Student: The target is a DUF6036 domain-containing protein from Myxococcota. What is its site like?

Tutor: It spans strands and neighbouring loops and helices, mixing hydrophobic and charged side chains.

Student: The target sequence is: MTLLEQLAGIVRTLDAAGIEYGLVGGLAVAVWGAPRATQDIDLLVRPEAVDPIMAAVEPLGFRFRALPMTFRDGMQLQRVSKLDDGTLLTLDLLLVNENLESVWASRKPLEVSELDGASVWVISREALIQMKAAAGRPQDALDIQNLEEQDR

The starting design, a 67-residue minibinder, is: PPRVSEEEIREFARLYLRRWERDRRRRRNGDDDDDDDFFGRFDFFDNEDDIIYYLRQFLSALRQQQQ

In silico complex, binder last:
């Protein structure tokens, strides 16, 4: 099953349950016309929607619920994964916080031709650029992680 | 059903570690181009002890969930 087919299944499921979300990450970049290889599906979601989303996507095979993760700036991530023919497919739920409200507000429905014209809620192109700039470089994350390990 | 087999749990852990190791090597070798997601990287943990601790907690929680 292709990554876009996986996205279509998730979006259809969330829409049917009335659950709001915003596509972010590499697939959002592709939807805005910069196609890229990507391995993961990333959604911006309201914190109260996390448990309903995880329950709703479980029948799709997303049964490996990671422990919640908190980044250095307080941003929270809930990862849920599925095994798909010897590969690991990951759905990352990024929780809206005060700093992400403007990104959340930027969401718009876009018709995706690869999904038979189905609409997908996606954050704006400008918000995508802002999120990528704010994520920092892997070297910065490595430095912070090393310092935190020493403080234990 | 939400249940997963012990074989699936082991396969998940193996694949998770593999992706973490690959991302870590790419970062060290300077091959870490702008990747496709903001927060879907497997390199949140920069050392093996932290990722192993995380996976042990995760797998324990999964096994409890199946009881």

Tutor: All structures and binding changes here are predicted, not measured. Each candidate is built on the best design so far, the reference, and compared with it. Substitutions are always in the binder, and the residues they touch are the target's.

Student: Take Arg22 to Gln, Asp35 to Asn and Asp46 to Gln. Arg22 in helix 1 hydrogen-bonds to Gln39, Asp35 in helix 2 grazes Arg36, and loop residue Asp46 has no lasting partner. Does this candidate gain or lose affinity?

Tutor: Neither; predicted affinity is about unchanged, so the reference stays. Gln22 loses the hydrogen bond while Asn35 settles against Gln39, perhaps an even trade.

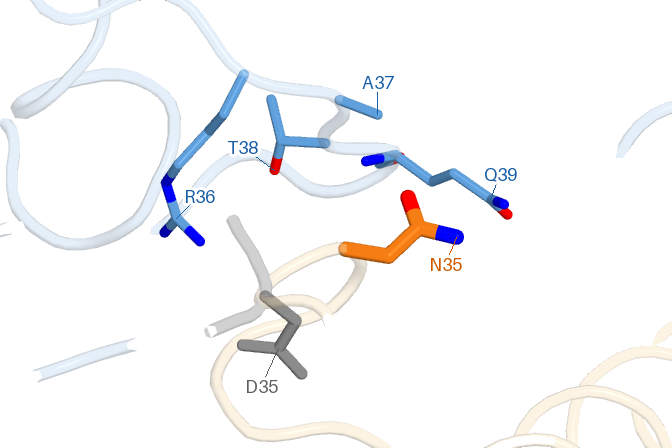
Asp35 to Asn near target Arg36 and Gln39, with the old side chain gray, the new orange and target residues blue. In every panel, a dashed line is a polar contact in that particular model; the discussion ignores those that don't recur across predictions.

Student: In the binder's loop, Phe38 touches Val24, Gly25 and Met131, and Phe44 touches Met69; Asp50 in helix 3 is unengaged. Do Phe38 to Leu, Phe44 to Asp and Asp50 to Met compromise recognition?

Tutor: No, modelled recognition is essentially unaffected, and none is kept. The binder shifts, and Leu38 finds Phe71, Leu77 and Leu94, possibly offsetting the lost Phe44 packing.

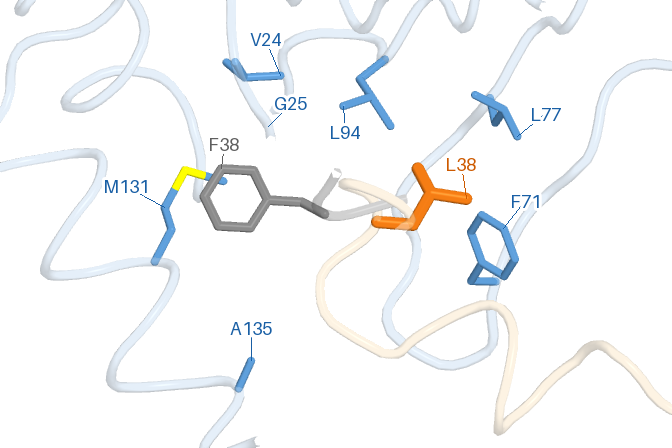
Phe38 to Leu, with target Val24, Phe71, Leu77, Leu94 and Met131.

Student: Val4, near the N-terminus, rests on Arg63 and Phe64; Phe58 in helix 3 covers Phe64, Arg65 and Ala66. Predict which way Val4 to Leu with Phe58 to Thr shifts affinity.

Tutor: Upward; predicted affinity rises greatly, making this the reference. Leu4 keeps the same partners, while Thr58 touches Ala66 and hydrogen-bonds to the Leu67 backbone. Binder Tyr54 and Gln57 gain packing on Met69 and Leu67 respectively. A smaller side chain may let helix 3 seat better, though neither substitution is tested alone.

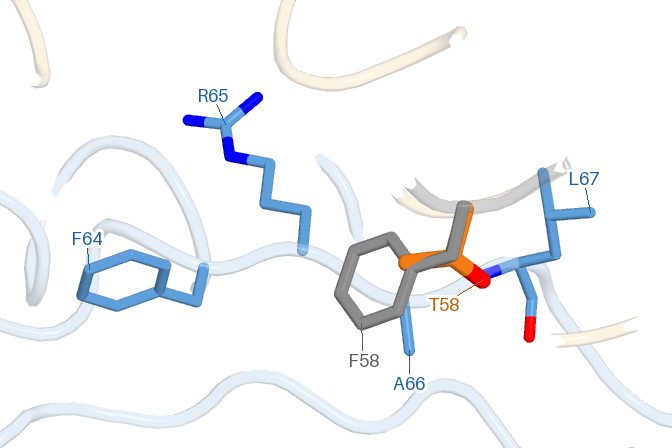
Phe58 to Thr beside target Phe64, Arg65, Ala66 and Leu67.

Student: Leu4 lies on Arg63 and Phe64, and Tyr16 in helix 1 hydrogen-bonds to Arg79 and touches Leu88. Do Leu4 to Phe and Tyr16 to His bring stronger binding than the reference's?

Tutor: No, computed binding weakens sharply. No reliable placement emerges, so contacts cannot explain the loss.

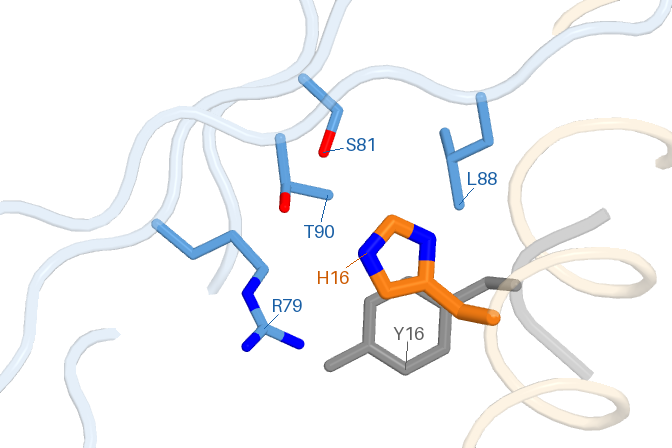
Tyr16 to His, with target Arg79 and Leu88.

Student: Besides Tyr16 bonding to Arg79, Tyr54 in helix 3 hydrogen-bonds to the Leu67 backbone and touches Met69. Do Tyr16 to Phe and Tyr54 to Met make a better binder?

Tutor: No, a far worse one in the prediction. Phe16 still touches Leu88 and Met54 touches Met69, but both hydrogen bonds vanish, suggesting that at least one hydroxyl matters.

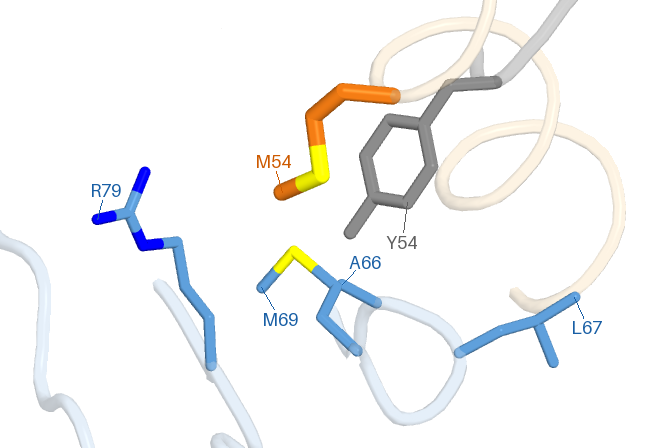
Tyr54 to Met near target Leu67 and Met69.

Student: Consider Asp32 to Glu, Asp34 to Asn and Phe39 to Pro. In helix 2, Asp32 has no stable contact and Asp34 brushes Arg137; loop residue Phe39 meets Leu94 and Met131. Is affinity gained or lost?

Tutor: It is gained, by prediction, and this becomes the reference. Glu32 and Asn34 hold nothing steadily, but in a shifted pose Pro39 nestles against Val24, Asp42 and Leu77, its backbone hydrogen-bonding to Arg79. Binder Asp36 gains a salt bridge to Lys132. Proline may stiffen the loop in a useful shape, although all three substitutions share the result.

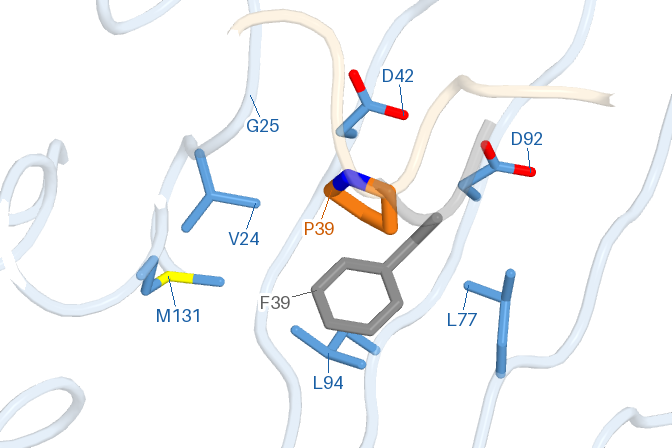
Phe39 to Pro among target Val24, Asp42, Leu77, Leu94 and Met131.

Student: In that loop, the Gly40 backbone bonds to Asp42 and Arg79, the Arg41 backbone bonds to Arg79, and Phe44 now touches Met69, Phe71, Leu77 and Ala141. Do Gly40 to Thr, Arg41 to Leu and Phe44 to Tyr compromise recognition?

Tutor: Yes, predicted recognition suffers badly. Those backbone bonds disappear, Leu41 merely leans on Arg79, and Tyr44 keeps only Met69 and Phe71. Glycine may allow a turn that branched threonine resists.

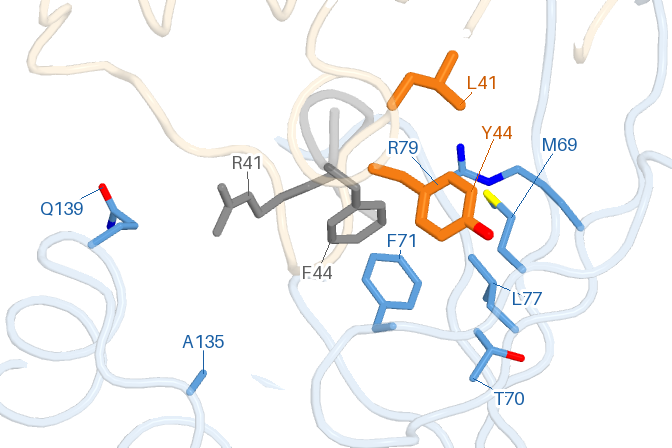
Phe44 to Tyr and Arg41 to Leu, with target Met69, Phe71 and Arg79.

Student: Which way does affinity move with Glu32 to Pro, at an unengaged position, plus Phe44 to Tyr in its hydrophobic patch?

Tutor: Downward; affinity is expected to drop. Pro32 skims Gln139, Tyr44 loses Leu77 and Ala141, and binder Asp36 loses Lys132. Proline could disturb helix 2, or the hydroxyl could suit the patch poorly.

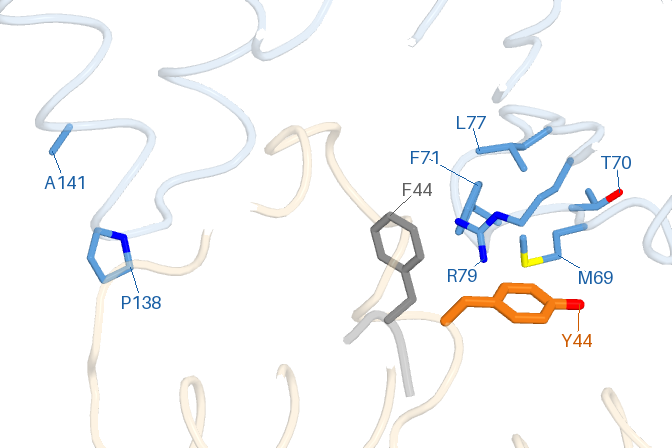
Phe44 to Tyr among target Met69, Phe71, Leu77 and Ala141.

Student: Asp33 in helix 2 lacks a steady partner, whereas Pro39 holds Val24, Asp42, Leu77 and Arg79. Do Asp33 to Asn and Pro39 to Asn, again with Phe44 to Tyr, strengthen binding?

Tutor: No, modelled binding weakens greatly. Asn39 trades those partners for a backbone bond to Arg137, Asn33 grazes Gln139, and Tyr44 lies along Met69, Thr70 and Phe71. The loop plausibly depends on proline's shape.

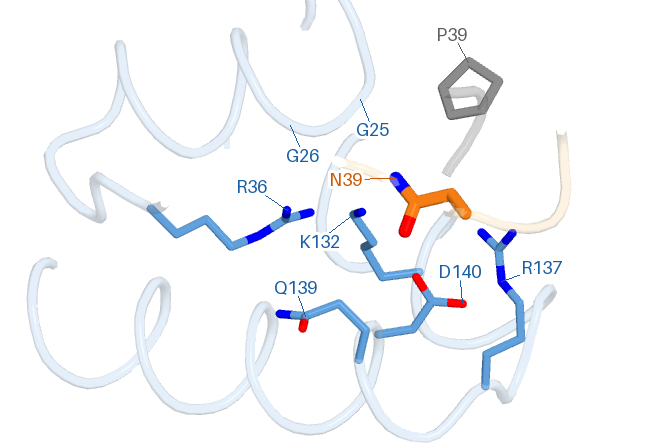
Pro39 to Asn near target Lys132 and Arg137, with the old binder overlaid on the new pose.

Student: Phe12 in helix 1 sits on Phe64, Ser81 and Leu88; loop residue Phe42 sits on Arg79, Leu88 and Thr90. Do Phe12 to Tyr and Phe42 to Leu make a better binder?

Tutor: No, a worse one, as computed. Tyr12 keeps the same neighbours, but Leu42 disengages. Leucine may lack the ring's reach, though the added hydroxyl could also cost something.

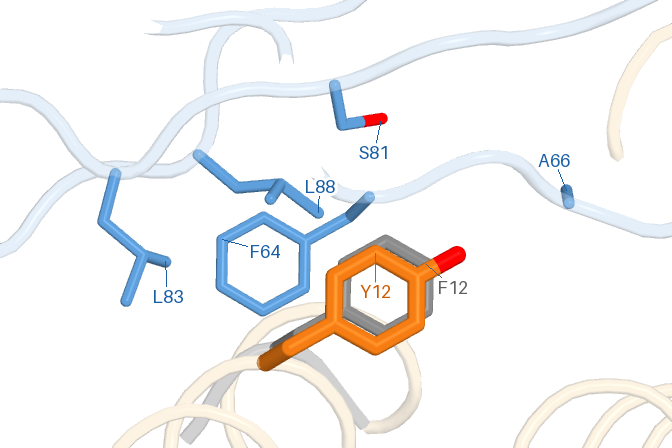
Phe12 to Tyr against target Phe64, Ser81 and Leu88.

Student: In helix 3, Leu62 touches Phe64 and Arg65, while Gln65 has no firm contact. Tell me whether Leu62 to Ile and Gln65 to Arg, with Phe44 to Tyr, gain or lose affinity.

Tutor: Neither; predicted affinity is similar, so the reference stands. Tyr44 hydrogen-bonds to the Thr70 backbone, Ile62 retains only Phe64, and binder Arg65 meets target Arg65 despite their like charges. Gains and losses may cancel.

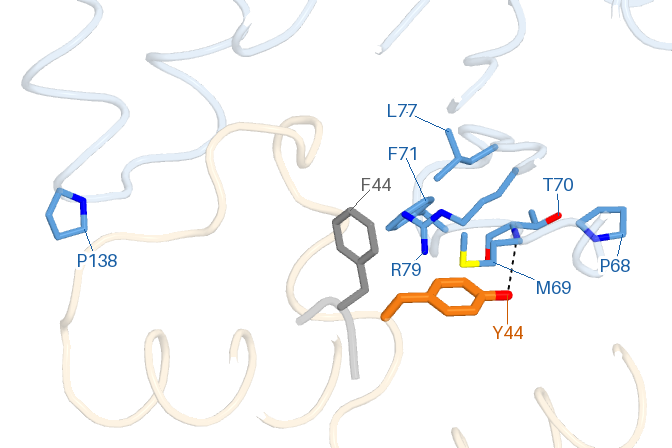
Phe44 to Tyr beside target Met69, Thr70 and Phe71.

Student: Does pairing Phe12 to Tyr, at the Phe64 and Leu88 patch, with Phe44 to Tyr, at the Met69 and Leu77 patch, compromise recognition?

Tutor: Yes, modelled recognition is compromised. Tyr12 keeps its partners, and Tyr44 again bonds to Thr70 but leaves Leu77 and Ala141. Both Tyr12 candidates fall behind, hinting at a cost for burying an unpaired hydroxyl.

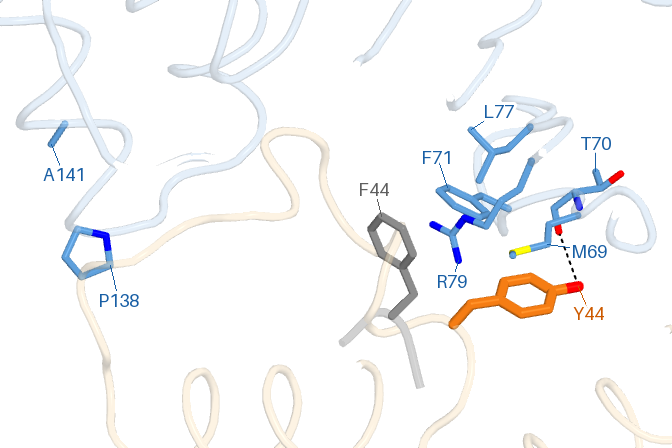
Phe44 to Tyr, with target Thr70, Leu77 and Ala141.

Student: Gln57 in helix 3 touches Leu67, and Pro39 and Phe44 share Leu77. Predict the direction for Pro39 to Asn, Phe44 to Tyr and Gln57 to Arg.

Tutor: Downward; predicted affinity drops steeply. Arg57 keeps Leu67 and Tyr44 bonds to Thr70, but Asn39 only brushes Asp42. Losing proline is again a likely contributor.

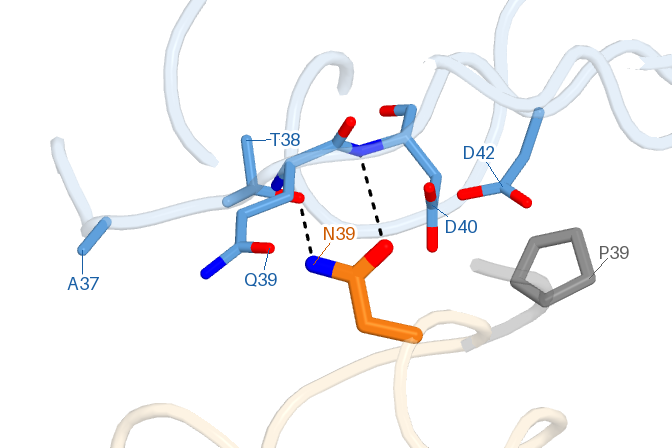
Pro39 to Asn near target Asp40 and Asp42, with the old binder overlaid on the new pose.

Student: In helix 1, Glu8 forms a salt bridge with Arg63 and touches Phe64 and Leu83; Ile9 grazes Phe64. Do Glu8 to Lys and Ile9 to Leu bring stronger binding?

Tutor: No, computed binding weakens. Leu9 rests against Phe64, but Lys8 loses the salt bridge and most of the packing. Reversing the charge beside an arginine probably outweighs any gain.

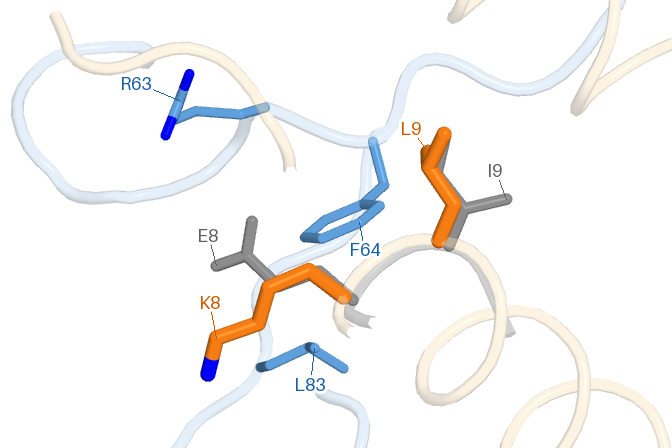
Glu8 to Lys and Ile9 to Leu, with target Arg63, Phe64 and Leu83.

Student: With Ile9 just reaching Phe64 and Gln57 against Leu67, do Ile9 to Tyr and Gln57 to Tyr make a better binder?

Tutor: No, it is predicted to be far worse. The rings might crowd the interface, but the pose is too uncertain to tell.

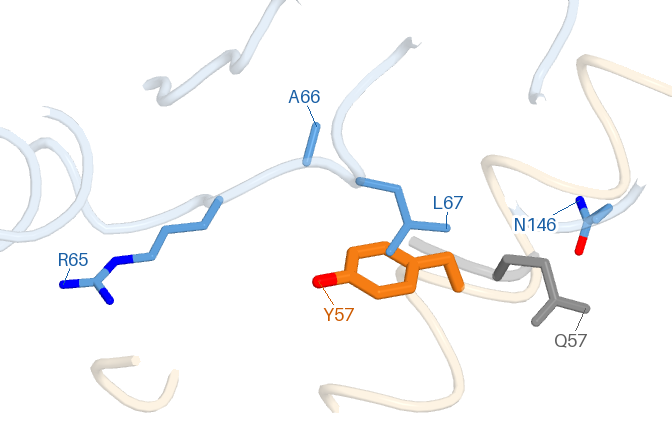
Gln57 to Tyr near target Ala66 and Leu67, with the variant overlaid on the earlier design's pose.

Student: Take Pro1 to Thr, Ile9 to Val and Phe12 to Gly. Pro1 skims Glu58, Ile9 skims Phe64, and Phe12 spans Phe64, Ser81 and Leu88. Does this gain or lose affinity?

Tutor: It loses heavily in predicted affinity, with no dependable pose. Glycine removes the ring and tends to destabilize helices, making it the likeliest culprit.

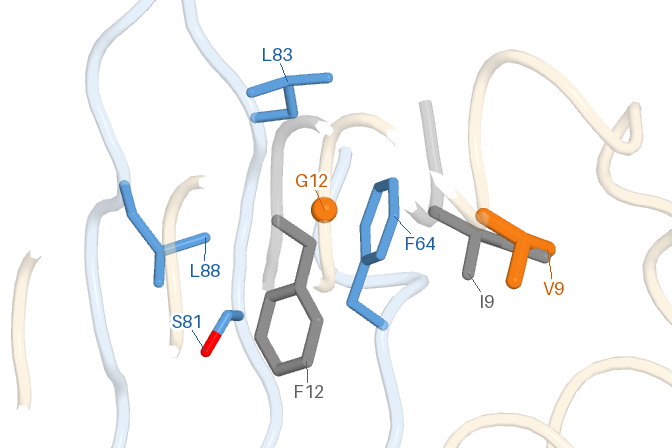
Phe12 to Gly and Ile9 to Val, with target Phe64, Ser81 and Leu88.

Student: Leu15 in helix 1 touches Thr87 and Leu88; in the loop, Phe45 touches Met69 and Leu142, and Asp46 is unengaged. Do Leu15 to Tyr, Phe45 to Arg and Asp46 to Asn compromise recognition?

Tutor: Yes, severely, by prediction. The binder cannot be placed with confidence, so disruption of those two hydrophobic contacts is only a guess.

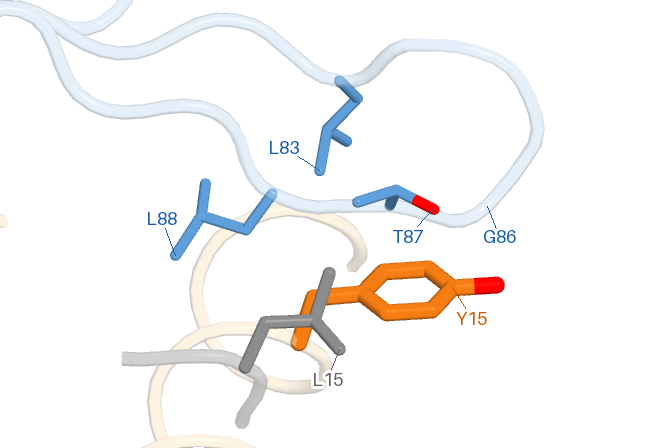
Leu15 to Tyr near target Thr87 and Leu88.

Student: Which design is best overall?

Tutor: The one carrying Val4 to Leu, Asp32 to Glu, Asp34 to Asn, Phe39 to Pro and Phe58 to Thr. It is predicted to bind far better than the start, with a confidently modelled interface.

Its sequence is: PPRLSEEEIREFARLYLRRWERDRRRRRNGDEDNDDDFPGRFDFFDNEDDIIYYLRQTLSALRQQQQ

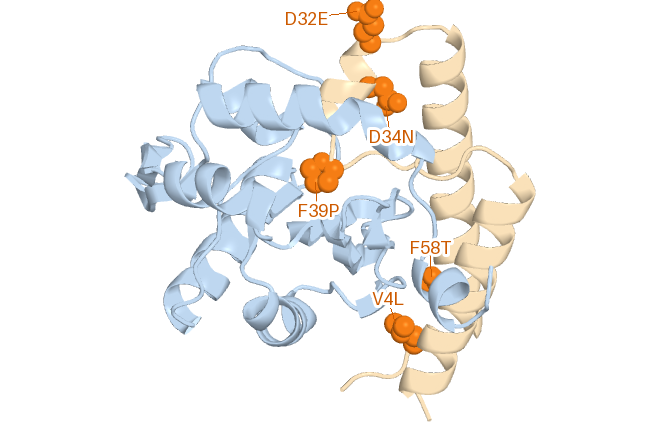
The final complex, with the target pale blue, the binder pale orange and side chains differing from the start as orange spheres.

Student: What does this target want from a binder?

Tutor: Since substitutions come in groups, individual roles are inferred. The predictions favor hydrophobic Leu4, Phe12 and Leu15 over the target's Phe64 and Leu88 surface, with acidic Glu8 facing target Arg63 and Asp36 facing target Arg36 and Lys132. They favor hydroxyls that have partners: Tyr16 with target Arg79, and Tyr54 and the compact Thr58 with the target's Leu67 backbone. In the binder's loop, they favor Pro39 and Gly40 presenting backbone to target Arg79, followed by phenylalanines at 42, 44 and 45 for packing.

Tyrosine at binder position 44 is at best tolerated. The predictions argue against asparagine at 39, lysine at 8, glycine or tyrosine at 12, paired bulky rings at 9 and 57, and removing both hydroxyls from 16 and 54.